Sequence changes in a minibinder for a SUKH-4 immunity protein

The target is the SUKH-4 immunity protein of a toxin-antitoxin system from Streptosporangiaceae.

Target sequence: MTRATAQDFLWWEDFQSSLGISGFCFTLVAGLQPAEVLQRLAVNPDEPLQAEGYIEVGPAEGGSVIVEPAGYMGIMRDAVRPLSAGTVLASVHNNIDQHARFIYAADGKVITGLDPMFPDEPRWGAEPDRLLPDLEDLGLADEFDEDEEWQEPGEQFVEAALALAERCTGIRLTPEQVRGPLPYAASVAHLYEGRGGRPPALAC

Starting binder sequence: DDDDDDDDEILEILDALLSAISNVLYPNAIDADDDDDAAVAALAAFFAQFGADELYRLYRRLKKMRHIIRRR

Predicted structure:
């Protein structure tokens, strides 16, 4: 069985034009079923579903997938910390304003964070270089030599980040999961509002 | 030694600018510059007047400048 590469995610090209300007975020959580994911996010089951902070959650082999067609919850401290408690997660976020983040977290803390669009940016987290062999293999590493110049973004950085997320969690995001709907829908507007932010809303 | 001190001061300024722009664009996200700093807050209030495209272009230029200075 070969390790995931960007080629396993080329289907992403069909979806990128359909995502909103608030950006998408995909979060893969190992070892949790969707009901536990929703519980850790403090979703109120009595609250009616709303367009603000909208997410979908579904089961996958090895854990759960969270799809945010317009949002960035999966890169928020208040989501990453509870979701990764006792397990691992990986989140991939990108938007039309060229903001990109990859988060690998375990046991309630960020292990490695990076910008897959601009791999010359410093990595951060408790172990910023932990993923370096995979980053090099996937074309997400900043490799300098003595004649180093500014590097432009790779063409398939979302696809590479999704492959990295599978390497970190054992969970593969599929086009069917992105297309949806997944079995569970919820609002995480409270996570945005708790920090003074405004939850993005799905366009009607 | 004096050159090293100047570069460190410039890098601190660039980090504050990058943090302030990021706080305007994504106020709730996890970030490598997760500090509550009065100077960063003041800069973020200034940058809040700008459109997102302008802030992104400035962010990219500042990141490139930081990269160049780190190599000196």
């Amino acid at each position: 069985m070969t390790r995931a590469t960007a080629q396993d995610f080329l289907w992403w090209e069909d979806f990128q034009s359909s995502l909103g300007i608030s950006g998408f975020c995909f979060t893969l959580v190992a070892g949790l079923q969707p009901a536990e994911v929703l519980q850790r996010l403090a979703v109120n089951p009595d609250e009616p579903l709303q367009a603000e902070g909208y997410i979908e959650v579904g089961p996958a082999e090895g854990g759960s997938v969270i799809v945010e067609p317009a949002g960035y919850m999966g890169i928020m401290r208040d989501a990453v910390r509870p979701l990764s408690a006792g397990t691992v997660l990986a989140s991939v976020h990108n938007n039309i304003d060229q903001h990109a983040r990859f988060i690998y977290a375990a046991d309630g803390k960020v292990i490695t964070g990076l910008d897959p669009m601009f791999p010359d940016e410093p990595r951060w987290g408790a172990e910023p270089d932990r993923l370096l062999p995979d980053l090099e293999d996937l074309g997400l590493a900043d490799e300098f030599d003595e004649d180093e110049e500014w590097q432009e973004p790779g063409e398939q950085f979302v696809e590479a980040a999704l492959a990295l997320a599978e390497r970190c969690t054992g969970i593969r995001l599929t086009p069917e999961q992105v297309r949806g709907p997944l079995p569970y829908a919820a609002s995480v507007a409270h996570l945005y509002e708790g920090r003074g932010g405004r939850p993005p809303a799905l366009a009607c | 030694d004096d050159d090293d001190d100047d570069d460190d001061e410039i890098l601190e300024i660039l980090d504050a600018l990058l943090s302030a722009i990021s706080n305007v664009l994504y106020p709730n996200a996890i970030d490598a510059d997760d500090d509550d700093d009065a100077a960063v807050a003041a800069l973020a209030a200034f940058f809040a007047q700008f459109g997102a495209d302008e802030l992104y272009r400035l962010y990219r230029r500042l990141k490139k400048m930081r990269h160049i200075i780190r190599r000196r």

All structures and binding effects here are computed, and none has been tested experimentally.

The first variant, N28F, replaces a binder loop asparagine that lies against target M76 and R195 and hydrogen-bonds to the Y192 backbone. Predicted binding is diminished relative to the starting baseline. The variant cannot be placed reliably, perhaps because phenylalanine adds bulk and lacks the bonding amide.

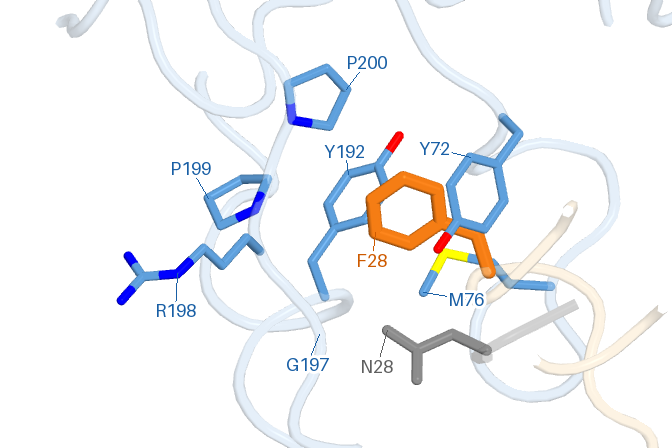
N28F overlaid on the baseline pose near target M76 and Y192, with the old side chain gray, the new one orange and target residues blue. Only one of the repeated predictions is pictured each time, with dashes for its possible hydrogen bonds; a bond that most other predictions lack is treated as absent in the text.

Y26Q, I30A and R71P come next. Y26 touches target Y72 and H99 and hydrogen-bonds to N95, while R71, in binder helix 3, pairs with target E148. I30 bonds backbone to backbone with target I75 and nestles among M76, R77, V80, V110 and W124. The swaps are predicted to weaken binding. The pose is uncertain; alanine may underfill that largely hydrophobic site, and proline may disturb the helix.

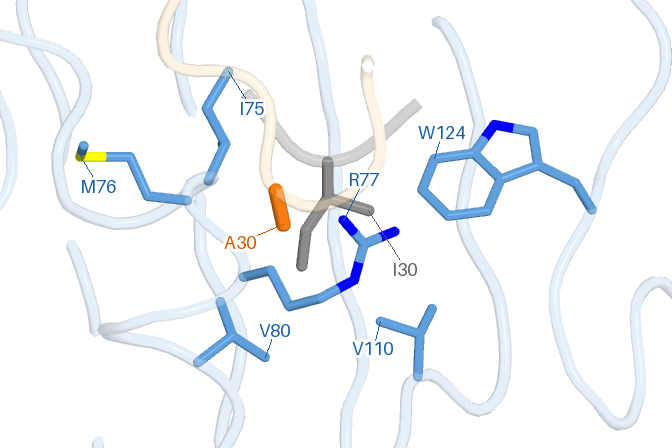
I30A overlaid on the baseline pose among target I75, M76, V80 and W124.

N28L and I30E alter the same loop, joined by K63R, which replaces a helix 3 lysine paired with target D115. This variant looks like a step backward in the prediction. No dependable pose emerges, though burying a charge at position 30 is a plausible cost.

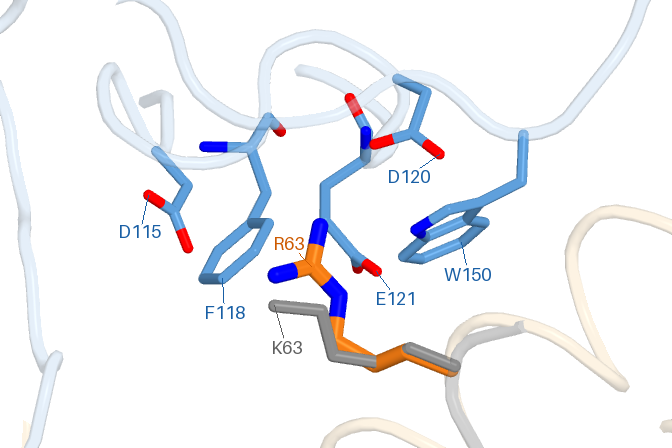
K63R overlaid on the baseline pose near target D115 and E121.

I30P, Y56F and R71V change the nestled isoleucine, a helix 3 tyrosine touching target D97, and the partner of target E148. Modeled binding declines. Placement is unreliable, but proline lacks a backbone NH and might disrupt the pairing with target I75.

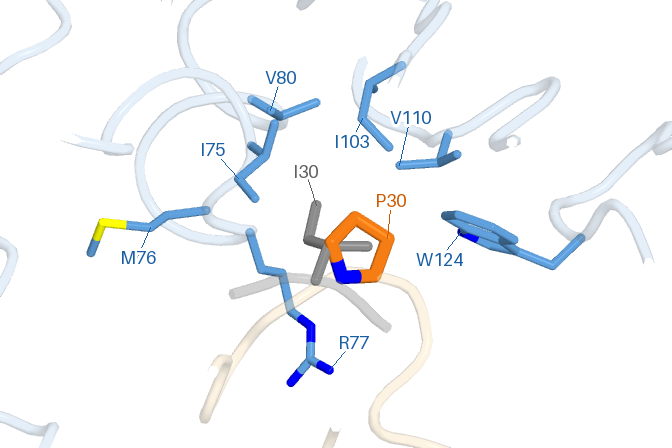
I30P among target I75, M76, V80 and V110.

Y26L, A32I and Y56H replace residues that touch target Y72 and H99, W124, and D97, respectively. They have essentially no effect on predicted binding and are not retained. L26 and I32 keep those neighbors, while H56 bonds to the target D97 backbone and reaches H99. Binder P27 and D31 also engage target Y72 and R101, possibly offsetting the lost bond to N95.

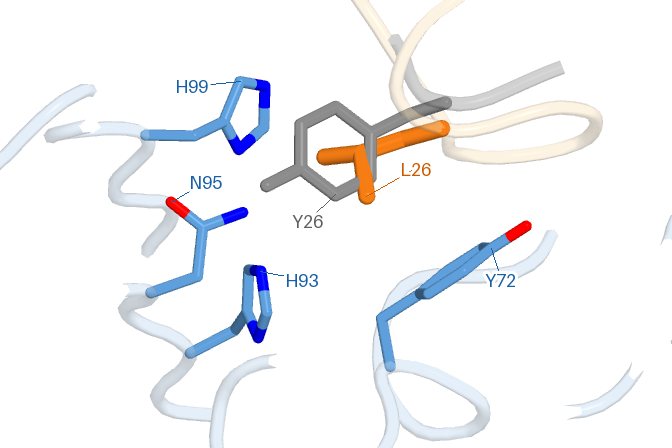
Y26L beside target Y72, N95 and H99.

N28Y replaces the asparagine beside target M76, and R66M removes a helix 3 salt bridge to target E121. The pair looks like a setback in the model. Its pose is unresolved, and, as with N28F, a ring may suit position 28 poorly.

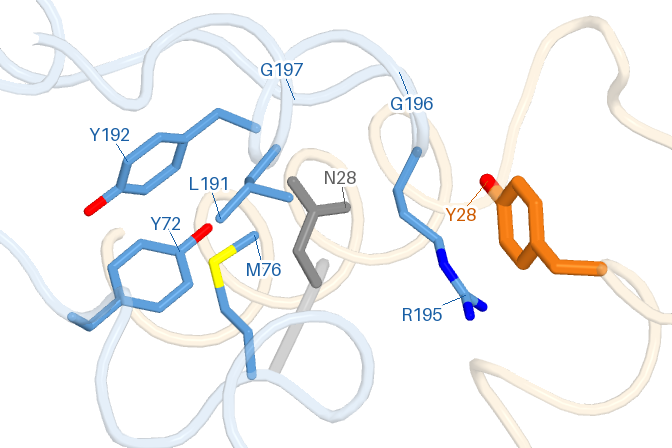
N28Y overlaid on the baseline pose near target M76, Y192 and R195.

R66L alone replaces the arginine paired with target E121. Predicted binding is enhanced, and this variant becomes the baseline. L66 only grazes E121. Binder P27 gains a backbone hydrogen bond to target Y72 and binder I68 meets target W150, while binder D34 loses its salt bridge to target R77. The local contacts do not explain the gain, which may reflect a resettled interface.

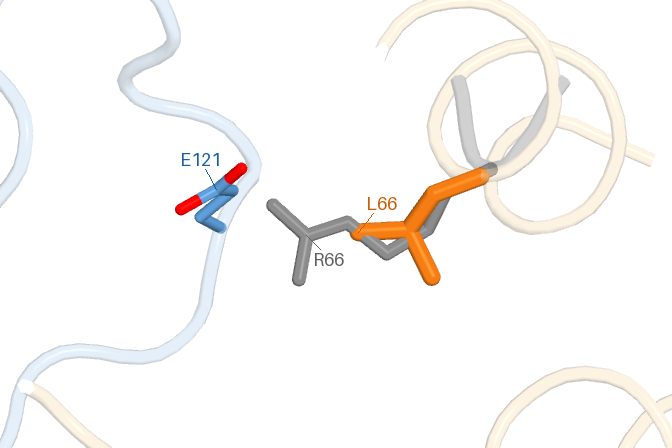
R66L beside target E121, with the previous binder overlaid on the new pose.

P27I changes the loop proline that now bonds to target Y72 and touches G197. It greatly weakens predicted binding. The variant has no trustworthy pose; the proline ring probably holds the loop in a shape that fits the target.

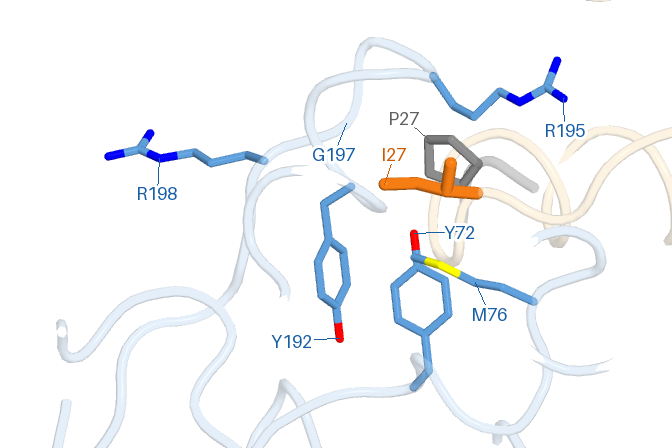
P27I overlaid on the baseline pose near target Y72 and G197.

Y26N shortens the residue beside target Y72, N95 and H99, and A32W enlarges the one against target W124. The modeled result looks like a large step backward. With placement uncertain, either insufficient reach at 26 or crowding at 32 could be responsible.

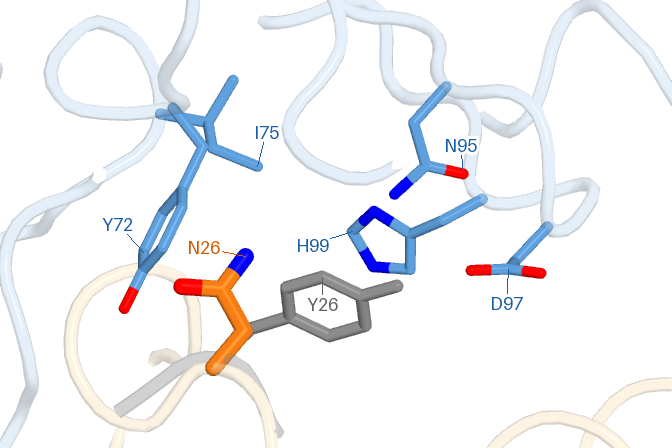
Y26N overlaid on the baseline pose near target Y72, N95 and H99.

The next variant combines N28G, K64M and R71Q. In this baseline, N28 touches target M76, D78 and R195 and bonds to the R77 and D78 backbones. K64 touches target W150, and R71 pairs with target D120 and D142 while contacting F144 and W150. Computed binding is enhanced, and all three swaps are retained. G28 keeps the backbone bond to R77, M64 spans F118 and W150, Q71 stays against F144, and binder D34 recovers its bridge to R77. Glycine may ease the loop's fit and methionine may suit the aromatic surface, but their contributions are not separated.

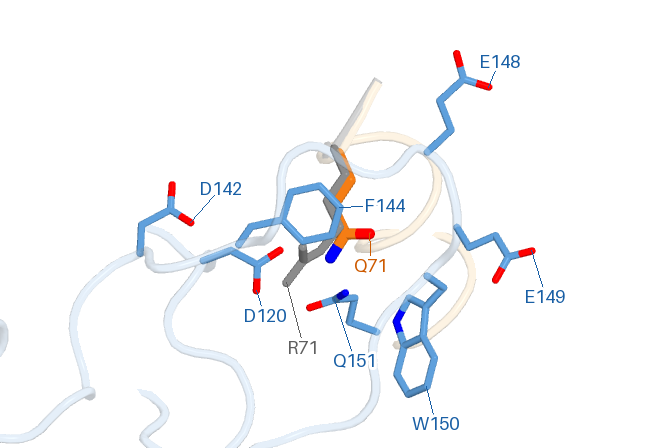
R71Q near target D120, D142, F144 and W150.

G28H and A29V enlarge the glycine bonded to target R77 and the alanine against target Y72 and I75. They sharply weaken predicted binding. H28 adds contacts with target M76 and the stretch from Y192 to R195, V29 keeps its neighbors, and binder D31 and R70 engage target R101 and E121. However, binder P27 loses its bond to Y72, and binder I30 no longer rests against target I75 and I103. The added bulk seems to displace the loop.

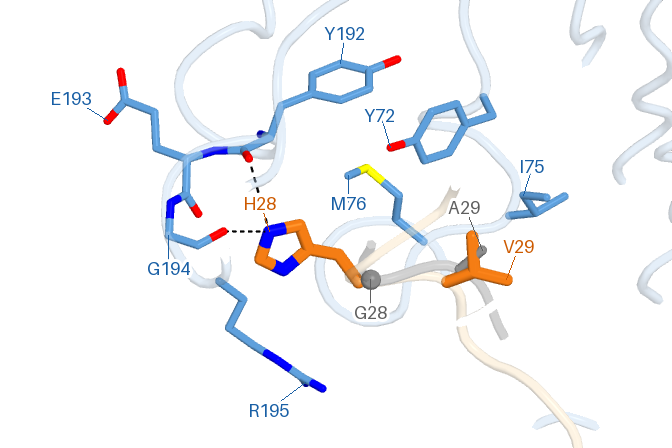
G28H and A29V near target Y72, I75, M76 and Y192 to R195.

Y26K, R60Y and Q71Y replace the tyrosine beside target Y72 and H99, a helix 3 arginine that pairs with target D97 and touches Q98, and the glutamine against target F144. The prediction looks like a major setback. No credible pose results; the lost salt bridge and the new charge at 26 are both possible causes.

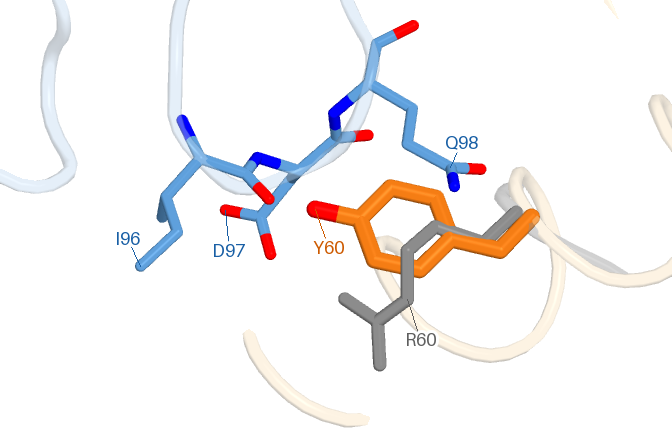
R60Y overlaid on the baseline pose beside target D97 and Q98.

D34L, I68V and Q71H alter the binder's contacts with target R77, W150 and F144, respectively. Predicted binding is preserved, and the baseline stands. L34 and V68 make no lasting contact, while H71 stays against F144 and hydrogen-bonds to target D120, and binder D31 pairs with target R101. These gains may balance the losses.

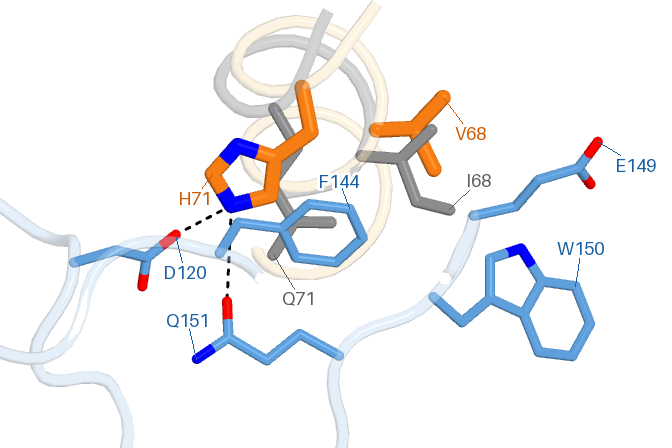
Q71H and I68V near target D120, F144 and W150.

R60S, K63Y and R70I remove positive charges from helix 3. R60 pairs with target D97; K63 bridges target D115 and E121 and touches F118, close to the like-charged R101; and R70 skims target D120, E121 and P122. The swaps weaken modeled binding. S60 and I70 hardly reach the target, Y63 offers D115 a hydrogen bond while touching F118 and E121, and binder M64 loses F118. This acidic surface probably prefers the salt bridges.

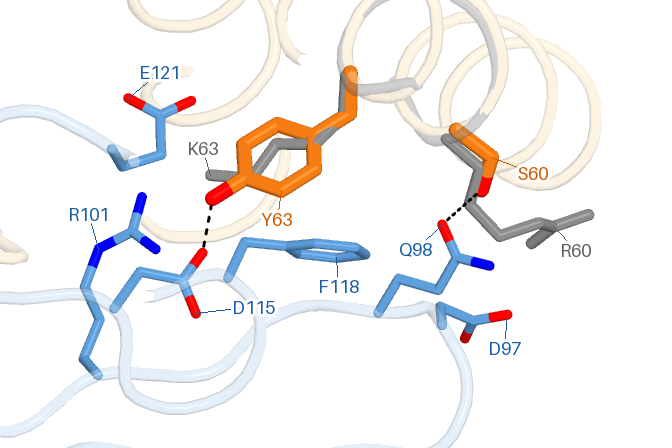
K63Y and R60S near target D97, D115, F118 and E121.

Y26Q returns, now with Y56W and I68E. The outgoing residues touch target Y72, N95 and H99, target D97, and target W150, respectively. The variant looks like an improvement in the prediction and becomes the baseline. Q26 stays against Y72 and hydrogen-bonds to target H93 and H99, W56 spreads across target I21, N95, D97 and H99, and binder Y59 gains a bond to H99. E68 makes no persistent contact. Fuller coverage around H99 may explain the gain, and the earlier loss with Y26Q may have come from its companion swaps.

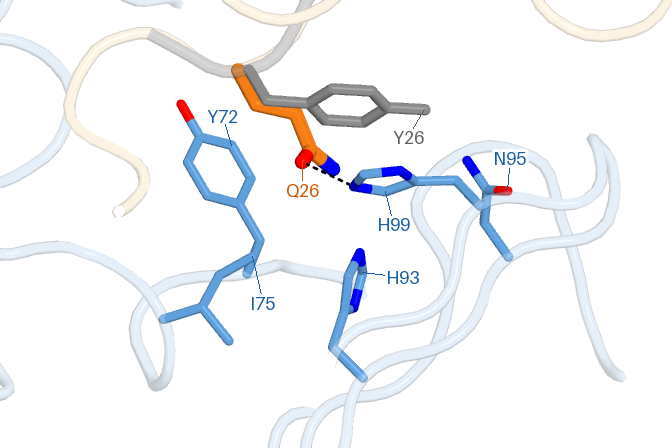
Y26Q near target Y72, H93, N95 and H99.

Q26Y, M64I and Q71R replace the glutamine bonded to target H93 and H99 and the residues now touching target Q98 and W150. Computed binding is roughly unchanged, so the baseline is kept. Y26 bonds to target H93 and N95, I64 only brushes Q98, and R71 finds no stable partner. Binder L66 meets target E121, while binder Y59 loses its bond to H99. Position 26 appears to accept either tyrosine or glutamine.

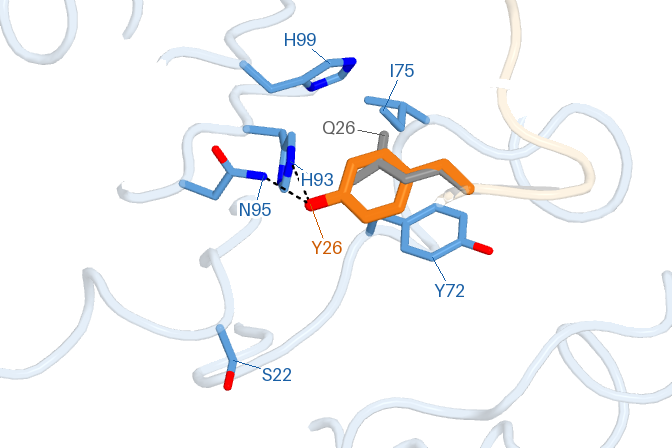
Q26Y near target Y72, H93, N95 and H99.

S22L changes a helix 1 serine with no consistent target contact, and A32P changes the loop alanine against target W124. Together they improve predicted binding and are retained. L22 reaches target H99, and P32 stays against W124. Leucine may add buried surface and proline may stiffen the loop, though neither is tested alone.

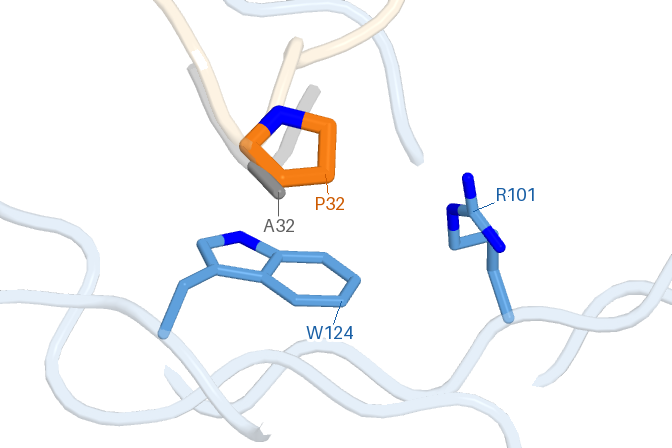
A32P near target R101 and W124.

This last variant is the best overall, with a confidently modeled interface and far better predicted binding than the start. It carries S22L, Y26Q, N28G, A32P, Y56W, K64M, R66L, I68E and R71Q.

Final binder sequence: DDDDDDDDEILEILDALLSAILNVLQPGAIDPDDDDDAAVAALAAFFAQFGADELWRLYRRLKMMLHEIRQR

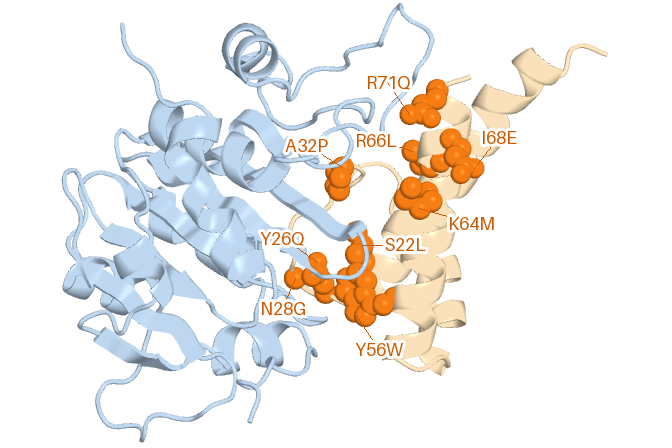
The final complex, with the target pale blue, the binder pale orange and side chains that differ from the start as orange spheres.

The predictions favor a compact binder loop that bonds through its backbone to target Y72, I75 and R77: proline at 27, glycine at 28, alanine at 29 and hydrophobic isoleucine at 30, with proline at 32 against target W124. Around target H99 they favor binder L22, W56 and Y59, with glutamine or tyrosine at 26. Along helix 3 they favor positive residues at 60 and 63 for target D97, D115 and E121, methionine at 64 near target F118, and leucine over arginine at 66, while position 71 tolerates several polar residues. They argue against replacing P27, adding bulk at 28, putting alanine, glutamate or proline at 30, and removing the charges at 60 and 63, although most of these preferences rest on swaps made in combination.